# Antibody Fv variants modelled against a carrier domain-containing protein

Target, a carrier domain-containing protein: MSTIRELLTELTGTSEYAEKLSDDTDLAASGIDSGDLVRLILLVERHTGVEITAQDMEKLSTIADYERFLADRAGSAPQPGSA

Starting Fv: VH: QVQLVQSGAEVKKPGASVKVSCKASGYTFTHYWLHWVRQAPGQGLEWMGNIGINSGRTNYAEKFKNRVTMTRDTSISTAYMELSRLRSDDTAVYYCARLEPLSEAAYWGQGTLVTVSS VL: DIVMTQSPLSLPVTPGEPASISCRSSQNLVFSSGINLLEWYLQKPGQSPQLLIYKASNRASGVPDRFSGSGSGTDFTLKISRVEAEDVGVYYCFQGLELPDTFGQGTKVEIK

Backbone model:
């Protein structure tokens, strides 16, 4: 389970929702309200240490967007288990 | 290689303030939160707060909320922690750290000893 | 605040023998996904803390396999299968799940 799917599971309390979403589904259109999307942003920051700005949020619509964003931020830790 | 290099040791009198700096290199400074942690002599680690480097947003531990200010200067990749109205029990080593709870990445500065004595 | 309680607080060991350190949290550190957000740090004498274990059981890069972490929920253990002289220092458990971030009191491991 990817980092974003793990955080979605934490946010929703169940893995069913996170497991059923495709990587390319727009999260705002998937039944997650704007409050949950804000909570997701905060969970990502808390658990990755990465800061997400308002400008970044404009580019973060799908699980794939978040995964790419986090992968791009992973500078000196290139291995899969540590990136 | 990620490095966090802190300013040198300080000696202060009670009632004064201290401002410790932490210069980052080896990564994009504005992409990450930075934490401040202190350690009194012979004691454990105590989290003081953190700062989102781009936004300047902060979270402070309640114990320090009225006396601590965390700032940064992105033009020189440097974070600051200022503690005011110093008391003798503020004598400690102060660390900056970049922490990622879901991964193996944890980078700590070398520490800055602040001694508060009459 | 999540309180992290370590035991023992002092652990004298003989080189070559095993060591075990317990950490208990006042709140569940497990995500619904089953991931435990618990880290172990070692602070060697005169040094900054260094990460040993993340997500309760994953060794950080460069950490010898004599170190292992286990546990779930509120009850976690760090084990050193054969203590070496370079392993002396203070071990801390840490949670970053909820603000404020908190550390255990530390367990001082020393050669007896």
């Amino acid at each position: 389970m990817s980092t974003i799917r793990e955080l979605l599971t934490e946010l929703t309390g169940t893995s069913e929702y996170a497991e059923k979403l495709s990587d390319d589904t727009d999260l705002a259109a998937s039944g997650i309200d704007s409050g949950d999307l804000v909570r997701l942003i905060l969970l990502v920051e808390r658990h990755t240490g990465v800061e997400i700005t308002a400008q970044d949020m404009e580019k973060l619509s799908t699980i794939a967007d978040y995964e790419r964003f986090l992968a791009d931020r992973a500078g000196s830790a290139p291995q899969p288990g540590s990136a | 290689q990620v490095q966090l290099v802190q300013s040198g040791a300080e000696v202060k009198k009670p009632g004064a303030s201290v401002k410790v700096s932490c210069k980052a290199s080896g990564y994009t400074f504005t992409h990450y939160w930075l934490h401040w942690v202190r350690q009194a002599p012979g004691q454990g680690l105590e989290w003081m707060g953190n700062i989102g480097i781009n936004s300047g947003r902060t979270n402070y531990a309640e114990k320090f909320k009225n006396r601590v200010t965390m700032t940064r200067d992105t033009s020189i990749s440097t974070a600051y922690m200022e503690l005011s109205r110093l008391r003798s029990d503020d004598t400690a080593v102060y660390y900056c750290a970049r922490l990622e709870p879901l991964s193996e990445a944890a980078y700590w500065g070398q520490g800055t000893l602040v001694t508060v004595s009459s | 605040d999540i309180v992290m309680t370590q035991s023992p607080l002092s652990l004298p060991v003989t080189p070559g023998e095993p060591a075990s350190i317990s950490c208990r949290s006042s709140q569940n550190l497990v995500f619904s996904s089953g991931i435990n957000l618990l880290e172990w740090y070692l602070q060697k004498p005169g040094q900054s803390p260094q990460l040993l274990i993340y997500k309760a059981s994953n060794r950080a890069s460069g950490v010898p396999d004599r170190f292992s972490g286990s546990g779930s929920g509120t009850d976690f253990t760090l084990k050193i299968s054969r203590v070496e002289a370079e392993d002396v220092g203070v071990y801390y458990c840490f949670q970053g799940l909820e603000l404020p971030d908190t550390f255990g009191q530390g367990t001082k491991v020393e050669i007896k």

The site centred on a target loop, Gly49 to Thr53, and the preceding helix end, Glu45 to Thr48. It was flanked by Arg73 and by an N-terminal stretch from Glu6 to Gly13. Target residues carry no prefix here, whereas H: and L: mark the antibody's heavy and light chains, each numbered sequentially rather than by an antibody scheme.

In the starting design, CDR-H1 and CDR-H2 surrounded Glu51 with hydrogen bonds, and H:Arg57 formed salt bridges with Glu45 and Glu51. CDR-H3 lay against His47 and Thr48, CDR-L1 covered the N-terminal stretch and His47, and CDR-L3 met Arg46.

All structures and outcomes came from computational prediction, not measurement, and real binding may differ. Each variant was built on and compared with the best design up to that point, termed the reference.

## The Glu51 loop and its light-chain flank

The variant H:W33L + L:S32I + L:G96S ranked worse than the starting design. H:Trp33 had rested against Glu45 and Glu51, whereas leucine lay against Gly49 and kept the main-chain hydrogen bond to it. Both light-chain replacements preserved their predecessors' contacts, although L:Ser33 left Thr9 and the L:Leu97 backbone gained a bond to Arg46. Loss of the broad indole ring was a plausible cause, but this variant could not separate the three changes.

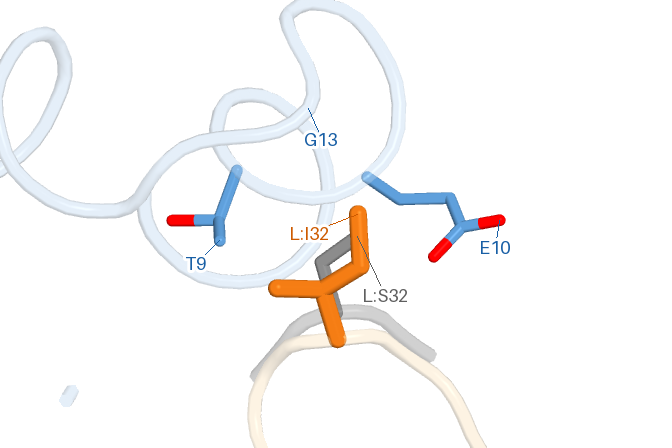
L:S32I beside target Thr9, Glu10 and Gly13, with the old side chain in gray, the new one in orange and target residues in blue. These views use one predicted model apiece and draw its polar contacts as dashes; a bond that most other predictions lack is treated as absent in the text.

H:N54S was computed to be favorable and became the reference. Serine retained the backbone hydrogen bond to Glu51 and gave up asparagine's contact with Thr53; elsewhere, L:Ser32 lost contact with Gly13. Because the bond came from the main chain, a smaller side chain may have let this turn settle around Glu51 with less crowding.

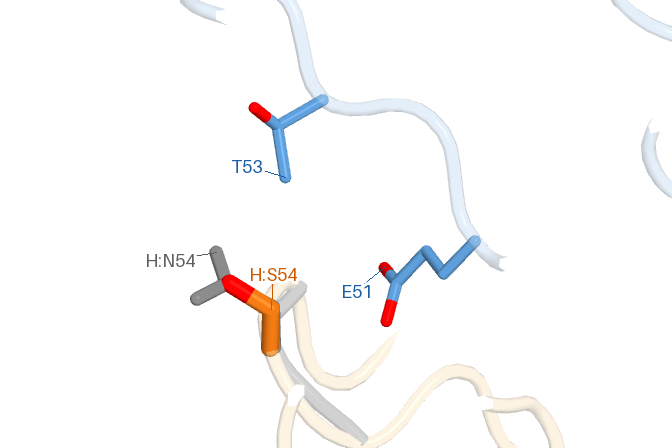
H:N54S with target Glu51 and Thr53.

H:G52L ranked far worse. The glycine had only grazed Glu51, and with leucine the complex could not be modelled reliably, so there were no new contacts to interpret. Glycine fits tight spaces and backbone angles that other residues cannot, and either property may have been needed at the start of the turn that held Glu51.

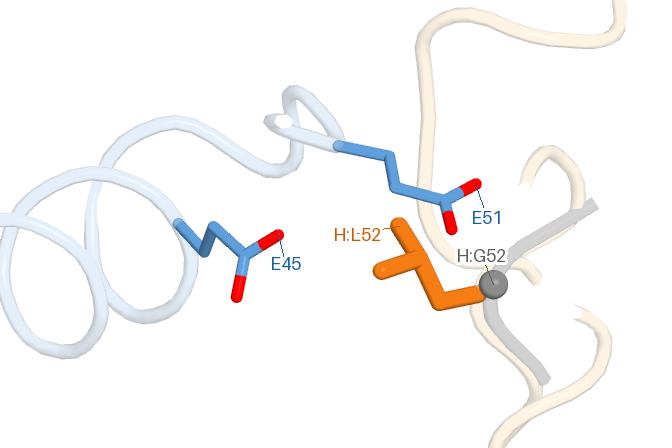
H:G52L, superimposed on the earlier design's pose, with target Glu45 and Glu51.

The combination H:Y32I + H:S55A + L:E98Y was computed to be strongly unfavorable. H:Tyr32 had lain against Val50 and bonded to the Arg73 backbone, while isoleucine merely brushed Gly49 and Glu51. H:Ala55 kept the backbone bond to Glu51 but lacked the hydroxyl for the side-chain bond. L:Tyr98, like the glutamate in this reference, scarcely reached Arg46. Also lost were the H:Arg57 salt bridge to Glu51, the main-chain bond from H:Leu102 to His47 and the L:Ser32 contact with Thr9. The pattern pointed toward the heavy-chain changes without isolating either.

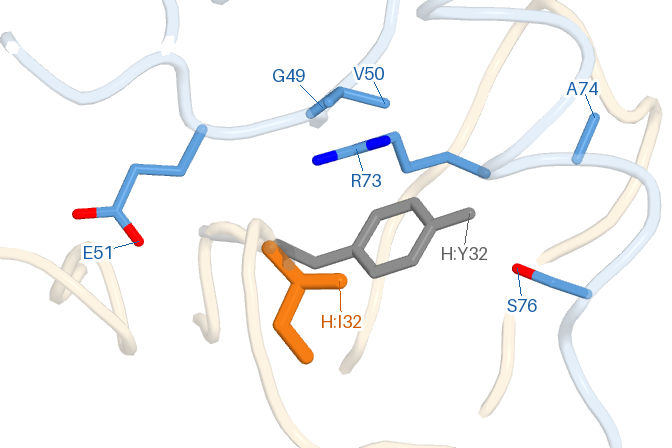
H:Y32I among target Gly49, Val50, Glu51 and Arg73.

H:S54T + L:F31A + L:E98D ranked worse. L:Phe31 had spanned Leu7, Glu10 and His47, bridging two target helices, but alanine reached only Glu10. H:Thr54 kept the bond to Glu51 and restored contact with Thr53, and L:Asp98 remained marginal to Arg46. L:Ser32 regained Gly13, while H:Arg57 lost its salt bridge to Glu51. The missing ring, renewed bulk in CDR-H2 or both could have been responsible.

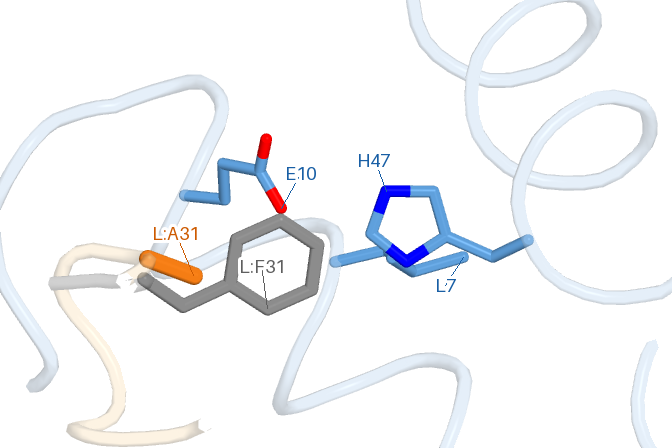
L:F31A with target Leu7, Glu10 and His47.

## Around Val50, Thr48 and His47

H:Y32F ranked better and was carried forward. The ring stayed on Val50, while removal of the hydroxyl ended the hydrogen bond to the Arg73 backbone; H:His31 also lost its bond to Arg73. These losses did not explain the gain. Taken with the earlier isoleucine variant, the result suggested that the aromatic ring was the useful part of this side chain.

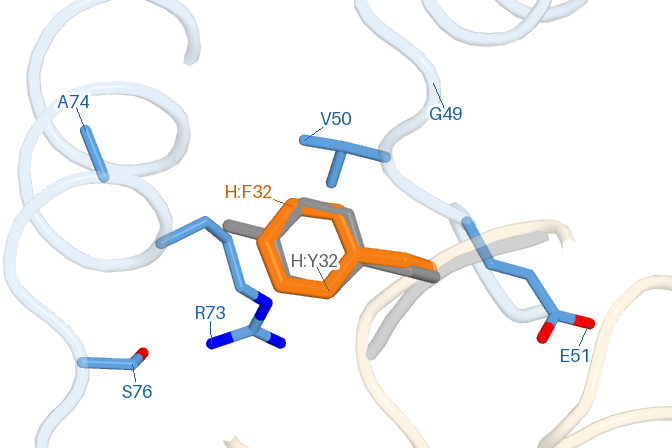
H:Y32F among target Gly49, Val50, Glu51 and Arg73.

With L:L37I the ranking was essentially unchanged, and the reference was retained. Both isomers lay against His47, so this hydrophobic contact appeared insensitive to where the side chain branched.

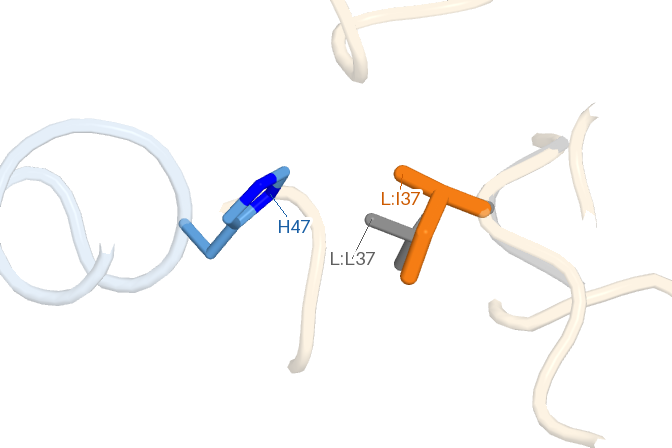
L:L37I next to target His47.

H:E100S was computed to be favorable and joined the reference. Glutamate had simply rested against Thr48, whereas serine formed a hydrogen bond to that residue's backbone. The bond between H:His31 and Arg73 also returned. Carbonyl groups at the end of a helix often lack partners, which may explain why a short hydroxyl suited this spot. Removing a negative charge near an acidic target surface could also have helped.

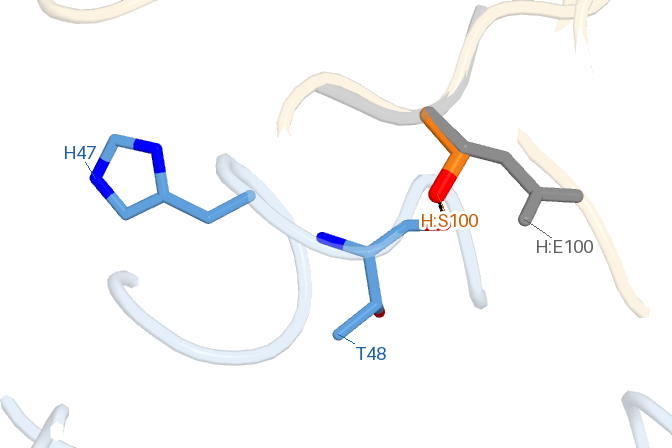
H:E100S with target His47 and Thr48.

L:F31Y ranked about level with the reference and was not adopted. Tyrosine kept the contacts with Leu7, Glu10 and His47 and added a hydrogen bond to His47, while L:Ser32 lost contact with Thr9. Either ring seemed adequate, and the new bond may only have repaid the cost of removing the hydroxyl from water.

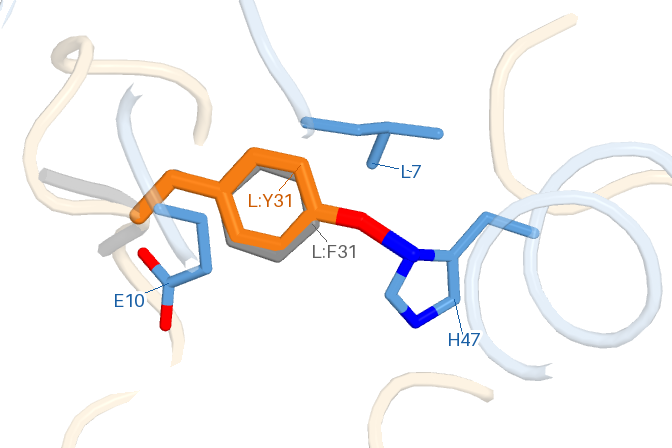
L:F31Y with target Leu7, Glu10 and His47.

## CDR-H1 and the target's C-terminal region

Made alone, H:W33L was computed to be unfavorable. Leucine preserved the main-chain bond to Gly49 and this time touched Glu45 and Glu51 as well as Gly49, but the H:Arg57 salt bridge to Glu51 disappeared. Both variants carrying this leucine thus lost an interaction with Glu51, suggesting that tryptophan's large, flat face supported the arrangement around the glutamates better.

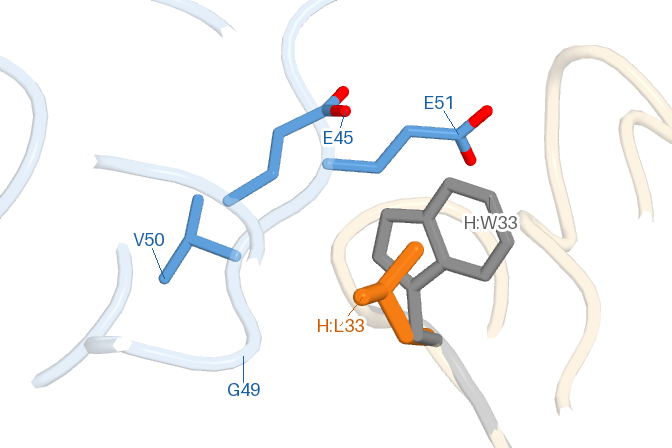
H:W33L with target Glu45, Gly49, Val50 and Glu51.

H:G26S + H:H31D + L:E98Y ranked worse. H:Asp31 kept the main-chain bond to Glu51 and replaced histidine's hydrogen bond to Arg73 with a salt bridge. H:Ser26 skimmed Ala77 and Pro78, much as glycine had skimmed Pro78. L:Tyr98 lost the backbone bond to Arg46 that glutamate made in this reference and only brushed Glu10 and Arg46, while H:Arg57 gained a bond to the Ile52 backbone. An aspartate close to Glu51 or the loosened Arg46 contact may have outweighed the new interactions.

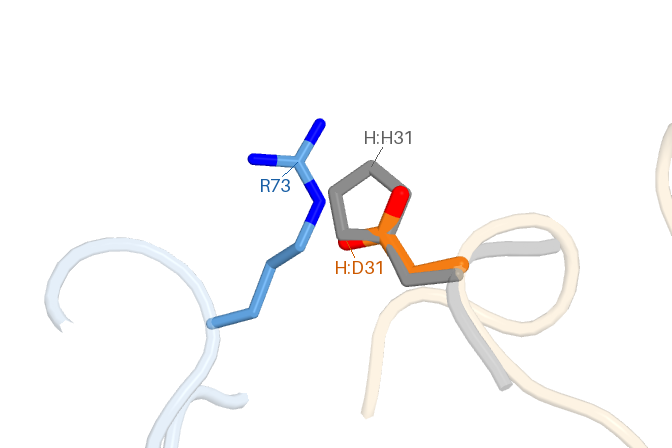
H:H31D facing target Arg73.

H:G26Q was computed to be neutral, leaving the reference in place. Glycine's faint contact with Pro78 gave way to no persistent contact, consistent with a position at the margin of the site.

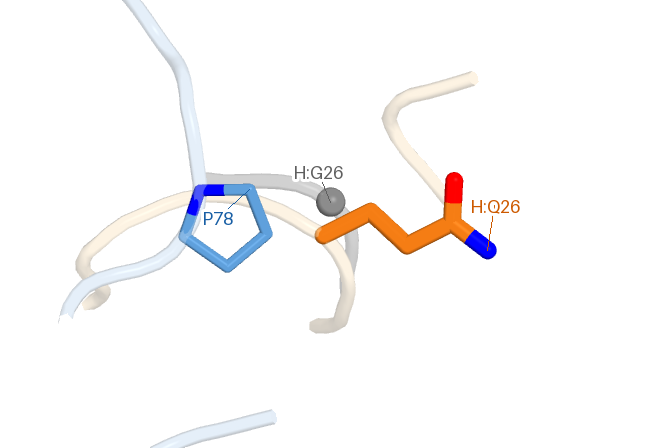
H:G26Q near target Pro78.

For H:G26T + H:T28D + L:L97W, the ranking was far worse. H:Thr28 had lightly touched Ser82 and Ala83, whereas aspartate lay against Ser76 and Ala77 and bonded to the Ala77 backbone. L:Trp97 reached Leu43 in place of leucine's slight contacts with Arg46 and His47, and H:Thr26 had no stable partner.

The Fv also shifted on the target. H:Trp33 gained a bond to Glu45 and H:Arg57 one to the Ile52 backbone, but H:Phe32 left Arg73, and both the H:Arg57 bridge to Glu51 and the H:Leu102 main-chain bond to His47 were lost. New peripheral contacts appeared to have come at the expense of central ones, although no single change could be blamed.

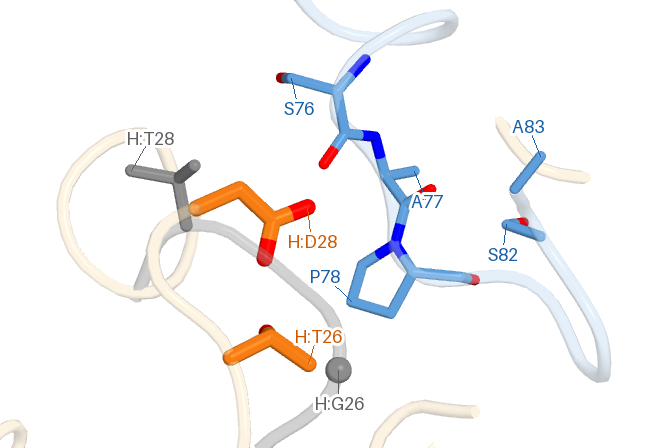
H:T28D and H:G26T with target Ser76, Ala77, Pro78, Ser82 and Ala83.

H:Y27L was computed to be strongly unfavorable. Neither residue made lasting contact with the target, yet H:Arg57 lost its salt bridge to Glu51 and H:Trp33 gained a bond to Glu45. The effect was probably indirect: an aromatic residue here commonly braces CDR-H1 against the rest of the domain, and leucine may have left the loop less well positioned.

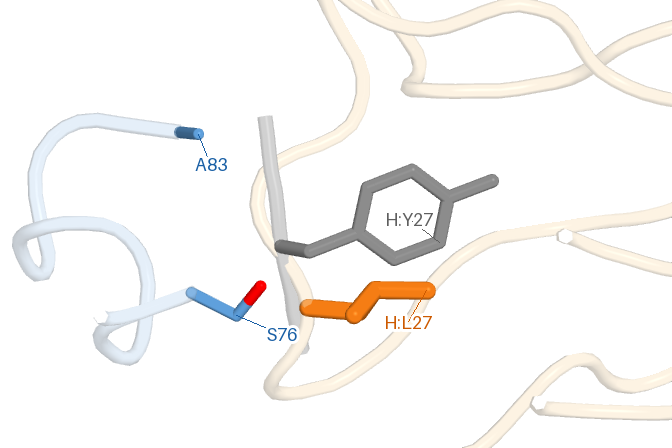
H:Y27L with target Ser76 and Ala83.

## The light chain at Glu10 and His47

L:L97H made no appreciable difference to the ranking and was not kept. Where leucine had only grazed Arg46 and His47, histidine formed a backbone hydrogen bond to target His47. That bond alone was apparently insufficient to improve the design.

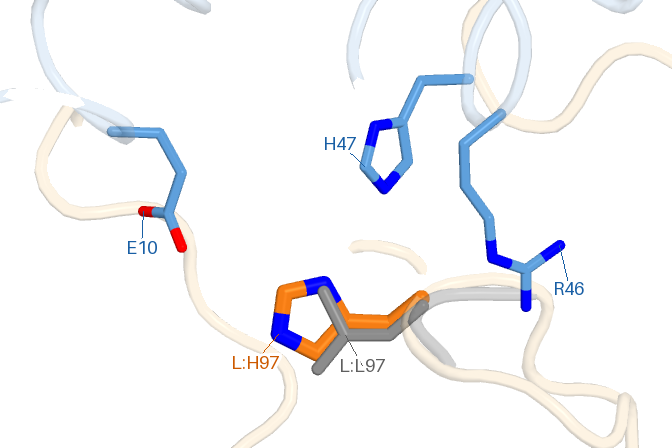
L:L97H with target Glu10, Arg46 and His47.

L:S32I + L:L37I + L:L97Y ranked better and became the reference. L:Ile32 preserved serine's contacts with Thr9 and Gly13 and its backbone bond to Glu10, while L:Ile37 touched His47 more lightly than leucine had. Replacing a marginal leucine, L:Tyr97 made a backbone bond to His47 and a side-chain bond to Glu10, linking the two helices. Tyrosine was a plausible contributor, since L:L37I alone had been neutral and L:His97 had not bonded to Glu10. However, neither L:L97Y nor L:S32I was tested alone.

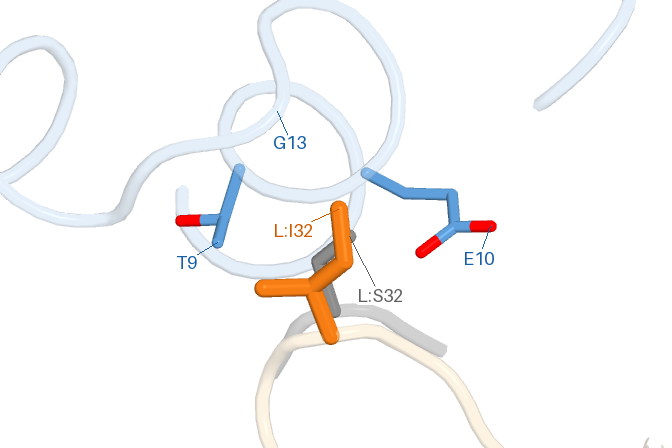
L:S32I with target Thr9, Glu10 and Gly13.

## The interface as a whole

The best design overall carried H:Y32F + H:N54S + H:E100S + L:S32I + L:L37I + L:L97Y. It ranked far better than the starting Fv, and its interface was predicted with confidence. In this model, H:Phe29 and the framework residue H:Ser77 also met the target's terminal Ala83, whereas the original CDR-L3 contacts with Arg46 were no longer prominent.

Final Fv: VH: QVQLVQSGAEVKKPGASVKVSCKASGYTFTHFWLHWVRQAPGQGLEWMGNIGISSGRTNYAEKFKNRVTMTRDTSISTAYMELSRLRSDDTAVYYCARLSPLSEAAYWGQGTLVTVSS VL: DIVMTQSPLSLPVTPGEPASISCRSSQNLVFISGINILEWYLQKPGQSPQLLIYKASNRASGVPDRFSGSGSGTDFTLKISRVEAEDVGVYYCFQGYELPDTFGQGTKVEIK

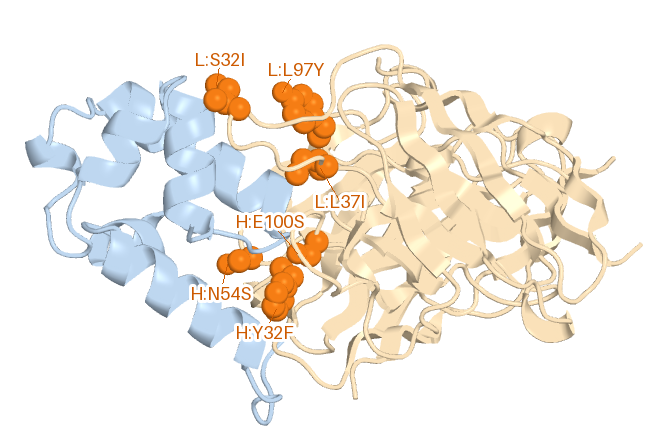
The final complex, with the target in pale blue, the Fv in pale orange and side chains that differ from the start as orange spheres.

The predictions favored a binder that enclosed Glu51 with backbone hydrogen bonds from H:His31 and H:Ile53 to H:Ser55, the hydroxyl of H:Ser55 and the positive charge of H:Arg57. Every variant that lost this salt bridge ranked worse. Main-chain bonds from H:Trp33 to Gly49 and from H:Leu102 to His47 held the adjoining segment.

Around that core, the predictions favored aromatic rings: H:Phe32 on Val50, H:Trp33 across Glu45 and Glu51, and phenylalanine or tyrosine at L:31 over Leu7, Glu10 and His47. Serine suited H:54 and H:100, and a tyrosine at L:97 reaching Glu10 was part of a favorable combination. They argued against a bulky replacement for H:Gly52, against leucine in place of H:Trp33 or the non-contacting H:Tyr27, and against pursuing extra bonds at the rim when the contacts with Glu51 and His47 were the price.